The target is a polyisoprenoid-binding protein from Pseudomonadota.

Target sequence: MKLRTIALATLAFALPALAAQLKTDATKSSVSAVFKQMNVPVEGKFKRFNAQIDYNSAKPETSKASMEIEVASFDLGDADFNKEAQKKDWFNGPQFPKATFVSSALKPAAGGKLDVSGKLTIKGKTADVAFPLTVKQEGTTQVFEGALPIKRLAFSIGEGEWKDTSMVADEVVIKFRVVATQ

Starting minibinder: SSTEKKLVRMMMIMKIKSMKLGPKKKKAVNKLLKEIMEFYKEYGSADEDDINAFEAVFSAIMASAQ

In silico complex, binder last:
């Protein structure tokens, strides 16, 4: 009886799925809200925010994204408007100093895009949101862009008489561009 | 446009200031705002003479007794 001993020592190392936490560049990044005042488009810029993106280009569905926005940094280019925006009827910045987004899922989509879903919290109110995210490589950097339409009244932004949508539209588009490096 | 942005800014300031008014002045300001909005809807713009006229009416409301 012939016995051949084949010692196959296959050490299979489980290669970890890599999600890279990117270093964001706030000076090249932007977050803004676009809305209409009496049908005239207006853009307010959030000057202070912190984005965190753990991006895995090989397995995008394992990626995570979050954003923290200082609502007091909202700039409409007018001191009276900036002051009004922080009042109780609007952001109520003293009591709700930050708006936040936390991703729940990122799904690959056509054209190098991701379908992102997650939880948006503004003025202490949380809603489920979804939006497409464009990812572009620019040399050693990655650029993440998106536009998230919301209804401001769902977050109690503009209370009382400001519920009149003929003065300030209910529809608001949050535009963002996050520039990051590995 | 420059004058369009002026008109919108003027109306937003009128509305913000109206929040501090008693009911009679507030009603008058809200009526003025409706008239300006209908003007803008019909003509799509305002010139400086239009803006000055709207501001003059607003100033008269603010200065009125009560």
């Amino acid at each position: 009886m012939k016995l051949r001993t084949i010692a196959l020592a296959t050490l299979a190392f489980a290669l970890p799925a890599l999600a890279a936490q990117l270093k964001t560049d706030a000076t090249k990044s932007s977050v803004s809200a676009v809305f209409k005042q009496m049908n005239v488009p207006v853009e307010g810029k959030f000057k202070r925010f912190n984005a965190q993106i753990d991006y895995n280009s090989a397995k995008p569905e394992t990626s995570k994204a979050s954003m923290e926005i200082e609502v007091a940094s909202f700039d409409l280019g007018d001191a009276d408007f900036n002051k009004e925006a922080q009042k109780k009827d609007w952001f109520n910045g003293p009591q709700f100093p930050k708006a936040t987004f936390v991703s729940s899922a990122l799904k690959p989509a056509a054209g190098g895009k991701l379908d992102v879903s997650g939880k948006l919290t503004i003025k202490g109110k949380t809603a489920d949101v979804a939006f497409p995210l464009t990812v572009k490589q620019e040399g050693t950097t990655q650029v993440f862009e998106g536009a998230l339409p919301i209804k401001r009244l769902a977050f109690s932004i503009g209370e009382g008489e400001w519920k009149d949508t003929s003065m300030v539209a209910d529809e608001v588009v949050i535009k963002f561009r996050v520039v990051a490096t590995q | 446009s420059s004058t369009e942005k002026k008109l919108v800014r003027m109306m937003m300031i009128m509305k913000i200031k109206s929040m501090k008014l008693g009911p009679k002045k507030k009603k008058a300001v809200n009526k003025l705002l409706k008239e300006i909005m209908e003007f803008y809807k019909e003509y799509g713009s305002a010139d400086e003479d239009d803006i000055n006229a709207f501001e003059a009416v607003f100033s008269a409301i603010m200065a009125s007794a009560q």

Nothing here was measured: the structures and all effects on binding are a model's predictions.

What happens if the binder's first helix changes glutamate 4 to tyrosine, arginine 9 to phenylalanine and isoleucine 13 to valine? Glu4 touches the target's Val40, Arg9 its Asp78 and Phe81, and Ile13 its Asp80 and Phe81. The calculation strongly disfavors this design and finds no reliable pose. Losing Arg9's salt bridge to Asp78 may contribute, but no change is isolated.

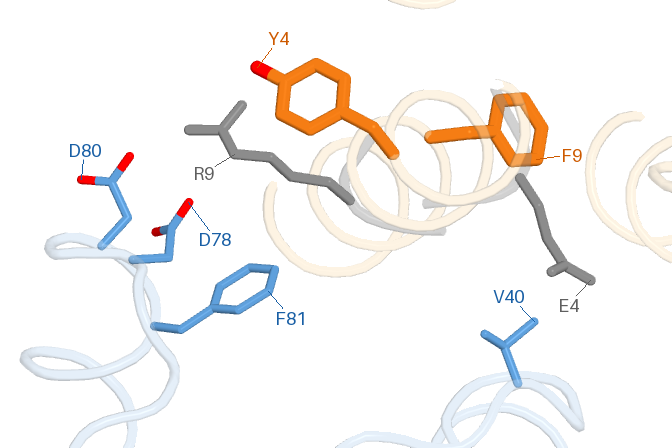
Glutamate 4 to tyrosine and arginine 9 to phenylalanine, overlaid on the earlier pose near Val40, Asp78 and Phe81, with old side chains gray, new ones orange and target residues blue. Here and below, any dashes link polar atoms that lie close in one sampled model; the text follows the consensus of the predictions, so the two can differ.

What about just isoleucine 13 to lysine, beside the target's Asp80 and Phe81? This design is superior by the score and becomes the parent, the base for further changes. Lys13 forms salt bridges with the target's Asp78 and Asp80, probably suiting this acidic patch while its carbon chain still rests against Phe81.

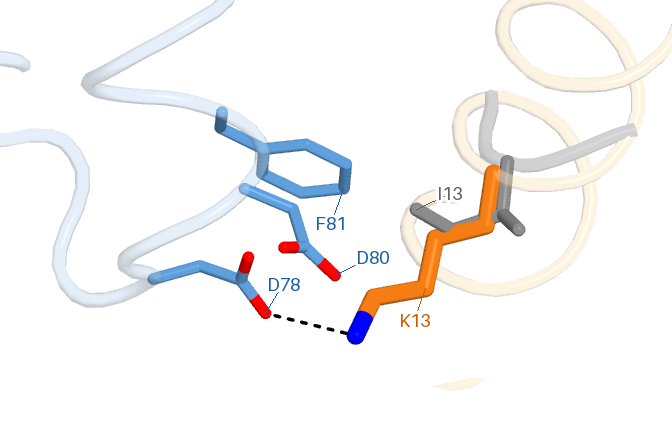
Isoleucine 13 to lysine, with the target's Asp78, Asp80 and Phe81.

How does the binder fare with methionine 12 to histidine, lysine 15 to glutamine and methionine 19 to alanine? Met12 lies against the target's Gln37, Met38, Phe81, Trp162 and Val168. Lys15 and Met19 both meet its Glu161 and Trp162, and Lys15 also reaches Met167. The result is far inferior by the score, with no dependable placement. Removing nonpolar surface and a positive charge together is a plausible cause.

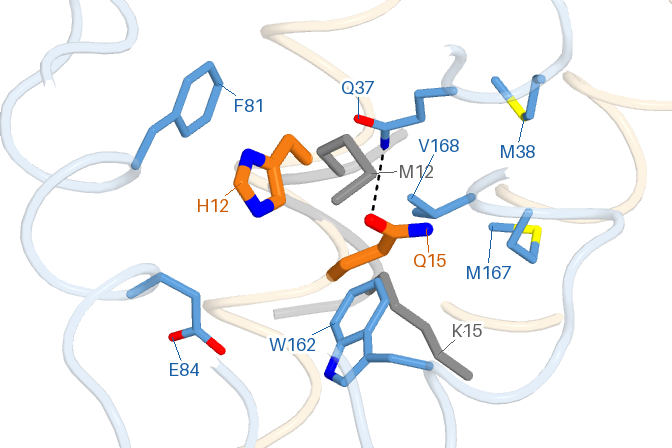
Methionine 12 to histidine and lysine 15 to glutamine, near the target's Phe81, Trp162 and Met167.

Does arginine 9 to lysine matter, where the arginine pairs with the target's Asp78 and touches Phe81? The score is essentially unchanged, and the parent stays. Lys9 keeps Phe81 but loses the salt bridge, suggesting that this pairing is dispensable here.

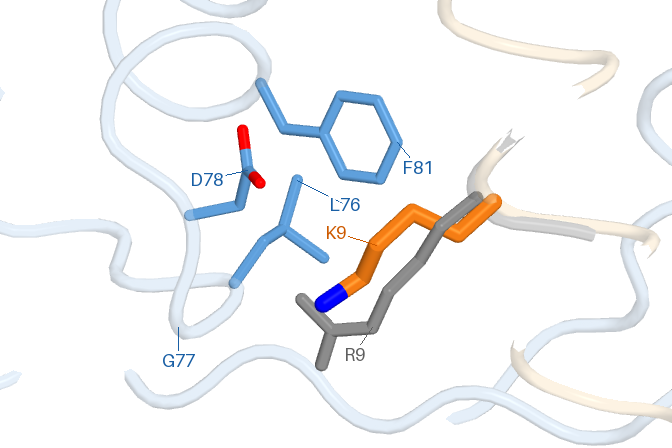
Arginine 9 to lysine, with the target's Asp78 and Phe81.

What follows from threonine 3 to asparagine, leucine 7 to phenylalanine and methionine 12 to valine? Only Met12 has steady contacts, in the patch around the target's Phe81 and Trp162. The design is heavily disfavored by the calculation, and its pose is uncertain. Shortening side chain 12 is the natural suspect, though it does not change alone.

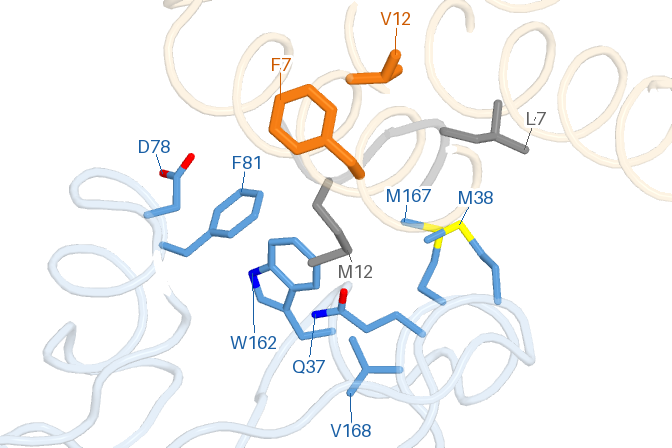
Methionine 12 to valine and leucine 7 to phenylalanine, overlaid on the earlier pose near the target's Met38, Phe81 and Trp162.

Suppose methionine 12 to valine comes with arginine 9 to lysine and lysine 15 to phenylalanine? Arg9 and Lys15 form salt bridges to the target's Asp78 and Glu161, respectively. By the score, this design is much inferior. Both bridges vanish, although Phe15 keeps the lysine's neighbors, and Val12 reaches only the target's Gln37 and Phe81. Weaker charge pairing and thinner packing may both count.

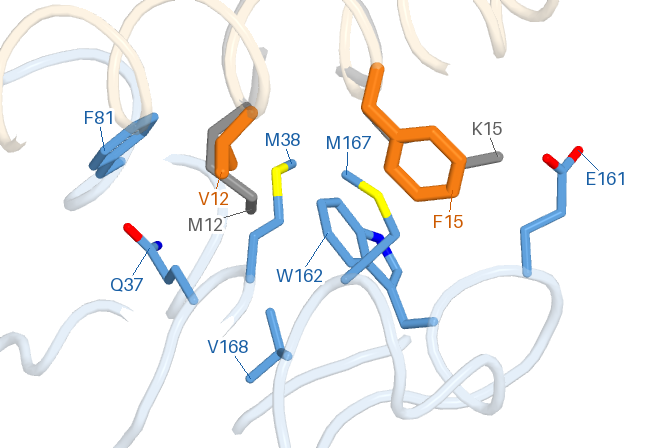
Methionine 12 to valine and lysine 15 to phenylalanine, near the target's Phe81, Glu161 and Trp162.

What does methionine 12 to valine do alone, at the patch around the target's Phe81 and Trp162? The calculation disfavors it sharply and cannot place the binder with confidence. This parent apparently depends on methionine's long, flexible reach.

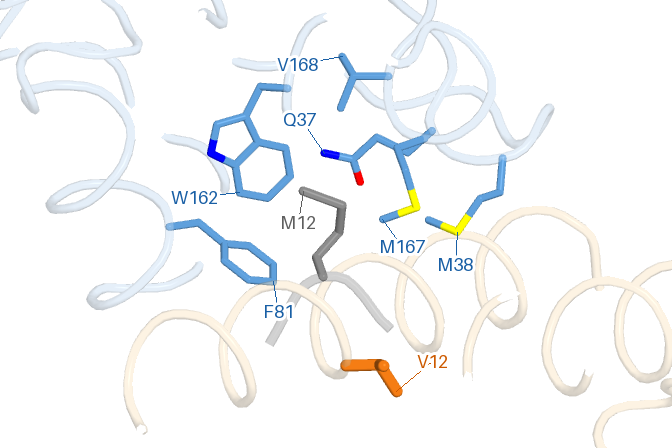
Methionine 12 to valine, overlaid on the earlier pose near the target's Gln37, Phe81 and Trp162.

How about isoleucine 16 to asparagine, where the isoleucine meets the target's Phe81, Glu84 and Trp162? The design is inferior by the score. Asn16 retains only Trp162, and the binder's Val8 loses the target's Met38. A small polar group probably fits poorly between aromatic rings.

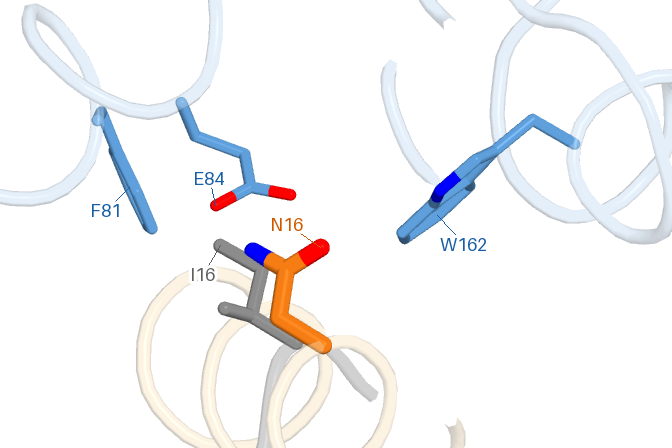
Isoleucine 16 to asparagine, with the target's Phe81, Glu84 and Trp162.

What comes of threonine 3 to glutamine, lysine 5 to arginine and arginine 9 to lysine? Of these, only Arg9 steadily touches the target, at Asp78 and Phe81. The calculation favors this design, and all three changes enter the parent. Arg5 reaches the target's Val40, Lys9 now pairs with Asp78, and Gln3 stays clear. The binder's Tyr40 replaces its Met37 against the target's Met38. Since Lys9 alone made little difference, the gain probably needs its companions.

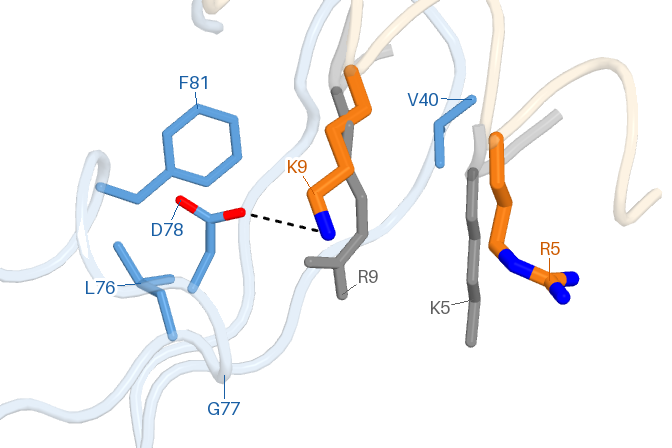
Arginine 9 to lysine and lysine 5 to arginine, near the target's Val40, Asp78 and Phe81.

What of lysine 17 to phenylalanine, lysine 25 to arginine and glutamate 35 to isoleucine, all at positions without steady target contact? The calculation has no real preference, so the parent stands. Phe17 gains contact with the target's Asp80, to no evident benefit, and the others remain uninvolved.

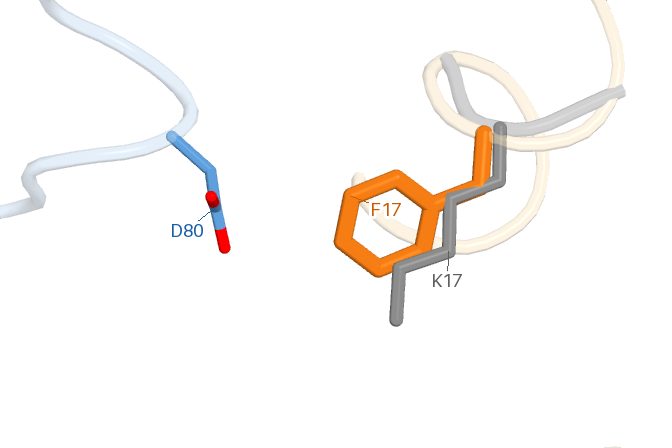
Lysine 17 to phenylalanine, beside the target's Asp80.

How do lysine 15 to methionine, isoleucine 16 to tyrosine and tyrosine 40 to histidine play out? Lys15 pairs with the target's Glu161, Ile16 lies against its Phe81, Glu84 and Trp162, and Tyr40 touches its Met38. The design proves far inferior by the score and has no trustworthy pose. Lost charge at 15 or crowding at 16 could be responsible.

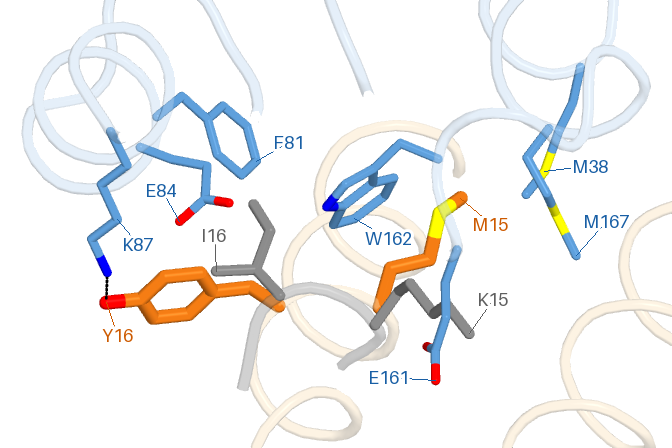
Lysine 15 to methionine and isoleucine 16 to tyrosine, near the target's Phe81, Glu161 and Trp162.

What if we combine lysine 9 to arginine, methionine 12 to phenylalanine, lysine 13 to isoleucine and lysine 26 to arginine? Lys9 and Lys13 face the target's aspartates, Met12 its aromatic patch, and Lys26 its Glu161. The combination is disfavored by the calculation. Arg9 preserves its contacts and Phe12 adds the target's Met167, but the salt bridges from 13 and 26 disappear, which may outweigh the extra packing.

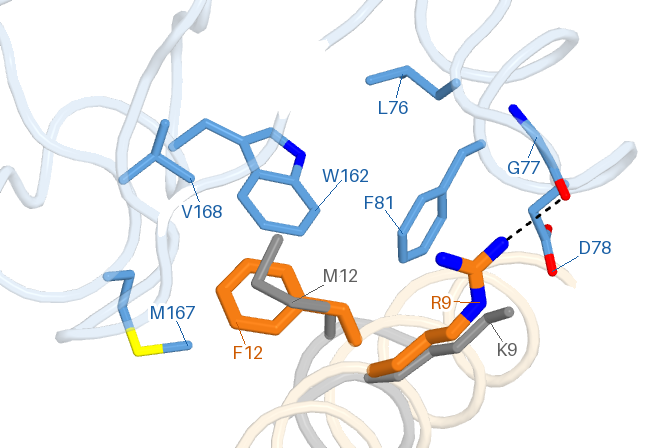
Methionine 12 to phenylalanine and lysine 9 to arginine, near the target's Asp78, Phe81 and Trp162.

Where do methionine 12 to valine, lysine 17 to phenylalanine, asparagine 30 to tyrosine and serine 59 to aspartate lead? Met12 fills the patch around the target's Phe81 and Trp162, Asn30 grazes its Glu161, and the others make no steady contact. Superior by the score, this design becomes the parent with all four changes.

Val12 again reaches only the target's Gln37 and Phe81, Phe17 touches Asp80, and Asp59 stays clear. From the second helix, Tyr30 hydrogen-bonds to the target's Glu161, while the binder's Lys15 trades its salt bridge for a hydrogen bond to that glutamate's backbone. This anchoring may offset valine's short reach, but no single change can take the credit.

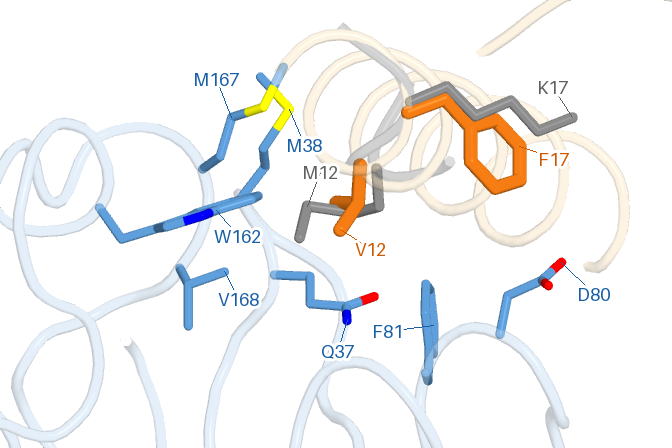
Methionine 12 to valine and lysine 17 to phenylalanine, near the target's Gln37, Asp80 and Phe81.

Does glutamate 48 to aspartate register, at a third-helix position with no steady target contact? The score is about level, and the parent is kept. Asp48 also stays clear and preserves the charge, which likely explains the tie.

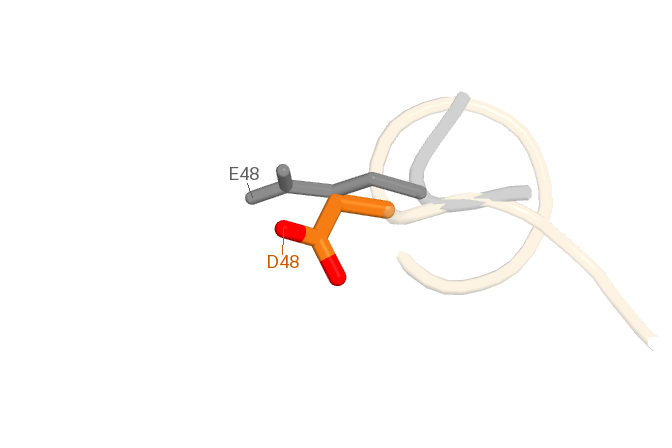
Glutamate 48 to aspartate, with no target residue near enough to draw.

What results from valine 12 to methionine, lysine 13 to arginine, phenylalanine 17 to leucine and methionine 37 to aspartate? Val12 and Lys13 share the target's Phe81, Phe17 touches its Asp80, and Met37 its Met38. The calculation strongly disfavors the design. Met12 regains the target's Trp162 and Val168, but Arg13 keeps only its salt bridges and Leu17 loses contact. Asp37 puts a charge against the target's nonpolar Met38, which the binder's Val8 and Tyr40 no longer touch. That mismatch may contribute, though it is not tested alone.

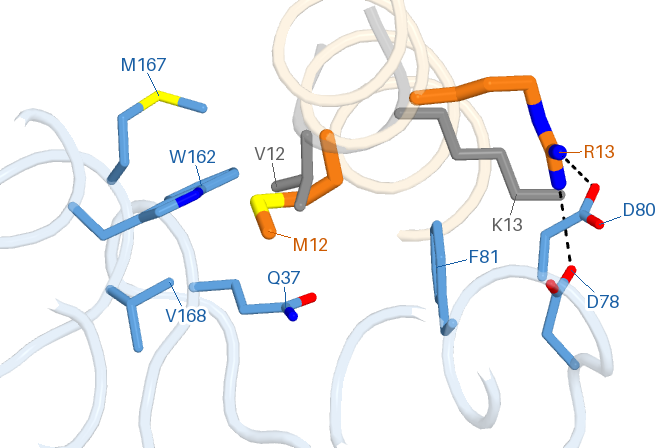
Valine 12 to methionine and lysine 13 to arginine, near the target's Asp78, Asp80, Phe81 and Trp162.

The best design overall is the one that introduces Tyr30. It is far superior to the start by the score, and its predicted interface is confident.

Final sequence: SSQERKLVKMMVKMKIFSMKLGPKKKKAVYKLLKEIMEFYKEYGSADEDDINAFEAVFDAIMASAQ

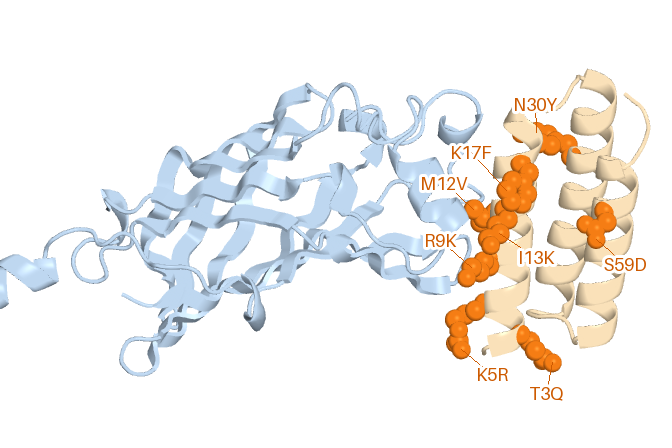
The final complex, with the target pale blue, the binder pale orange and side chains that differ from the start as orange spheres.

The predictions favor nonpolar packing flanked by positive charges. Binder positions 12, 16 and 19 cover the target's Phe81 and Trp162, with isoleucine preferred to asparagine at 16. Positions 8, 11, 37 and 40 offer nonpolar surface to its Met38. Lysine at 13, facing the target's Asp78 and Asp80, is the clearest single gain, while 9 accepts lysine or arginine. The target's Glu161 is met by the binder's Lys15, Lys26 and Tyr30.

The calculations argue against a small polar residue at 16 and, less certainly, against removing the charge at 15 or adding one at 37. Position 12 depends on context: valine is heavily disfavored alone, yet belongs to the best design, where other changes appear to support it.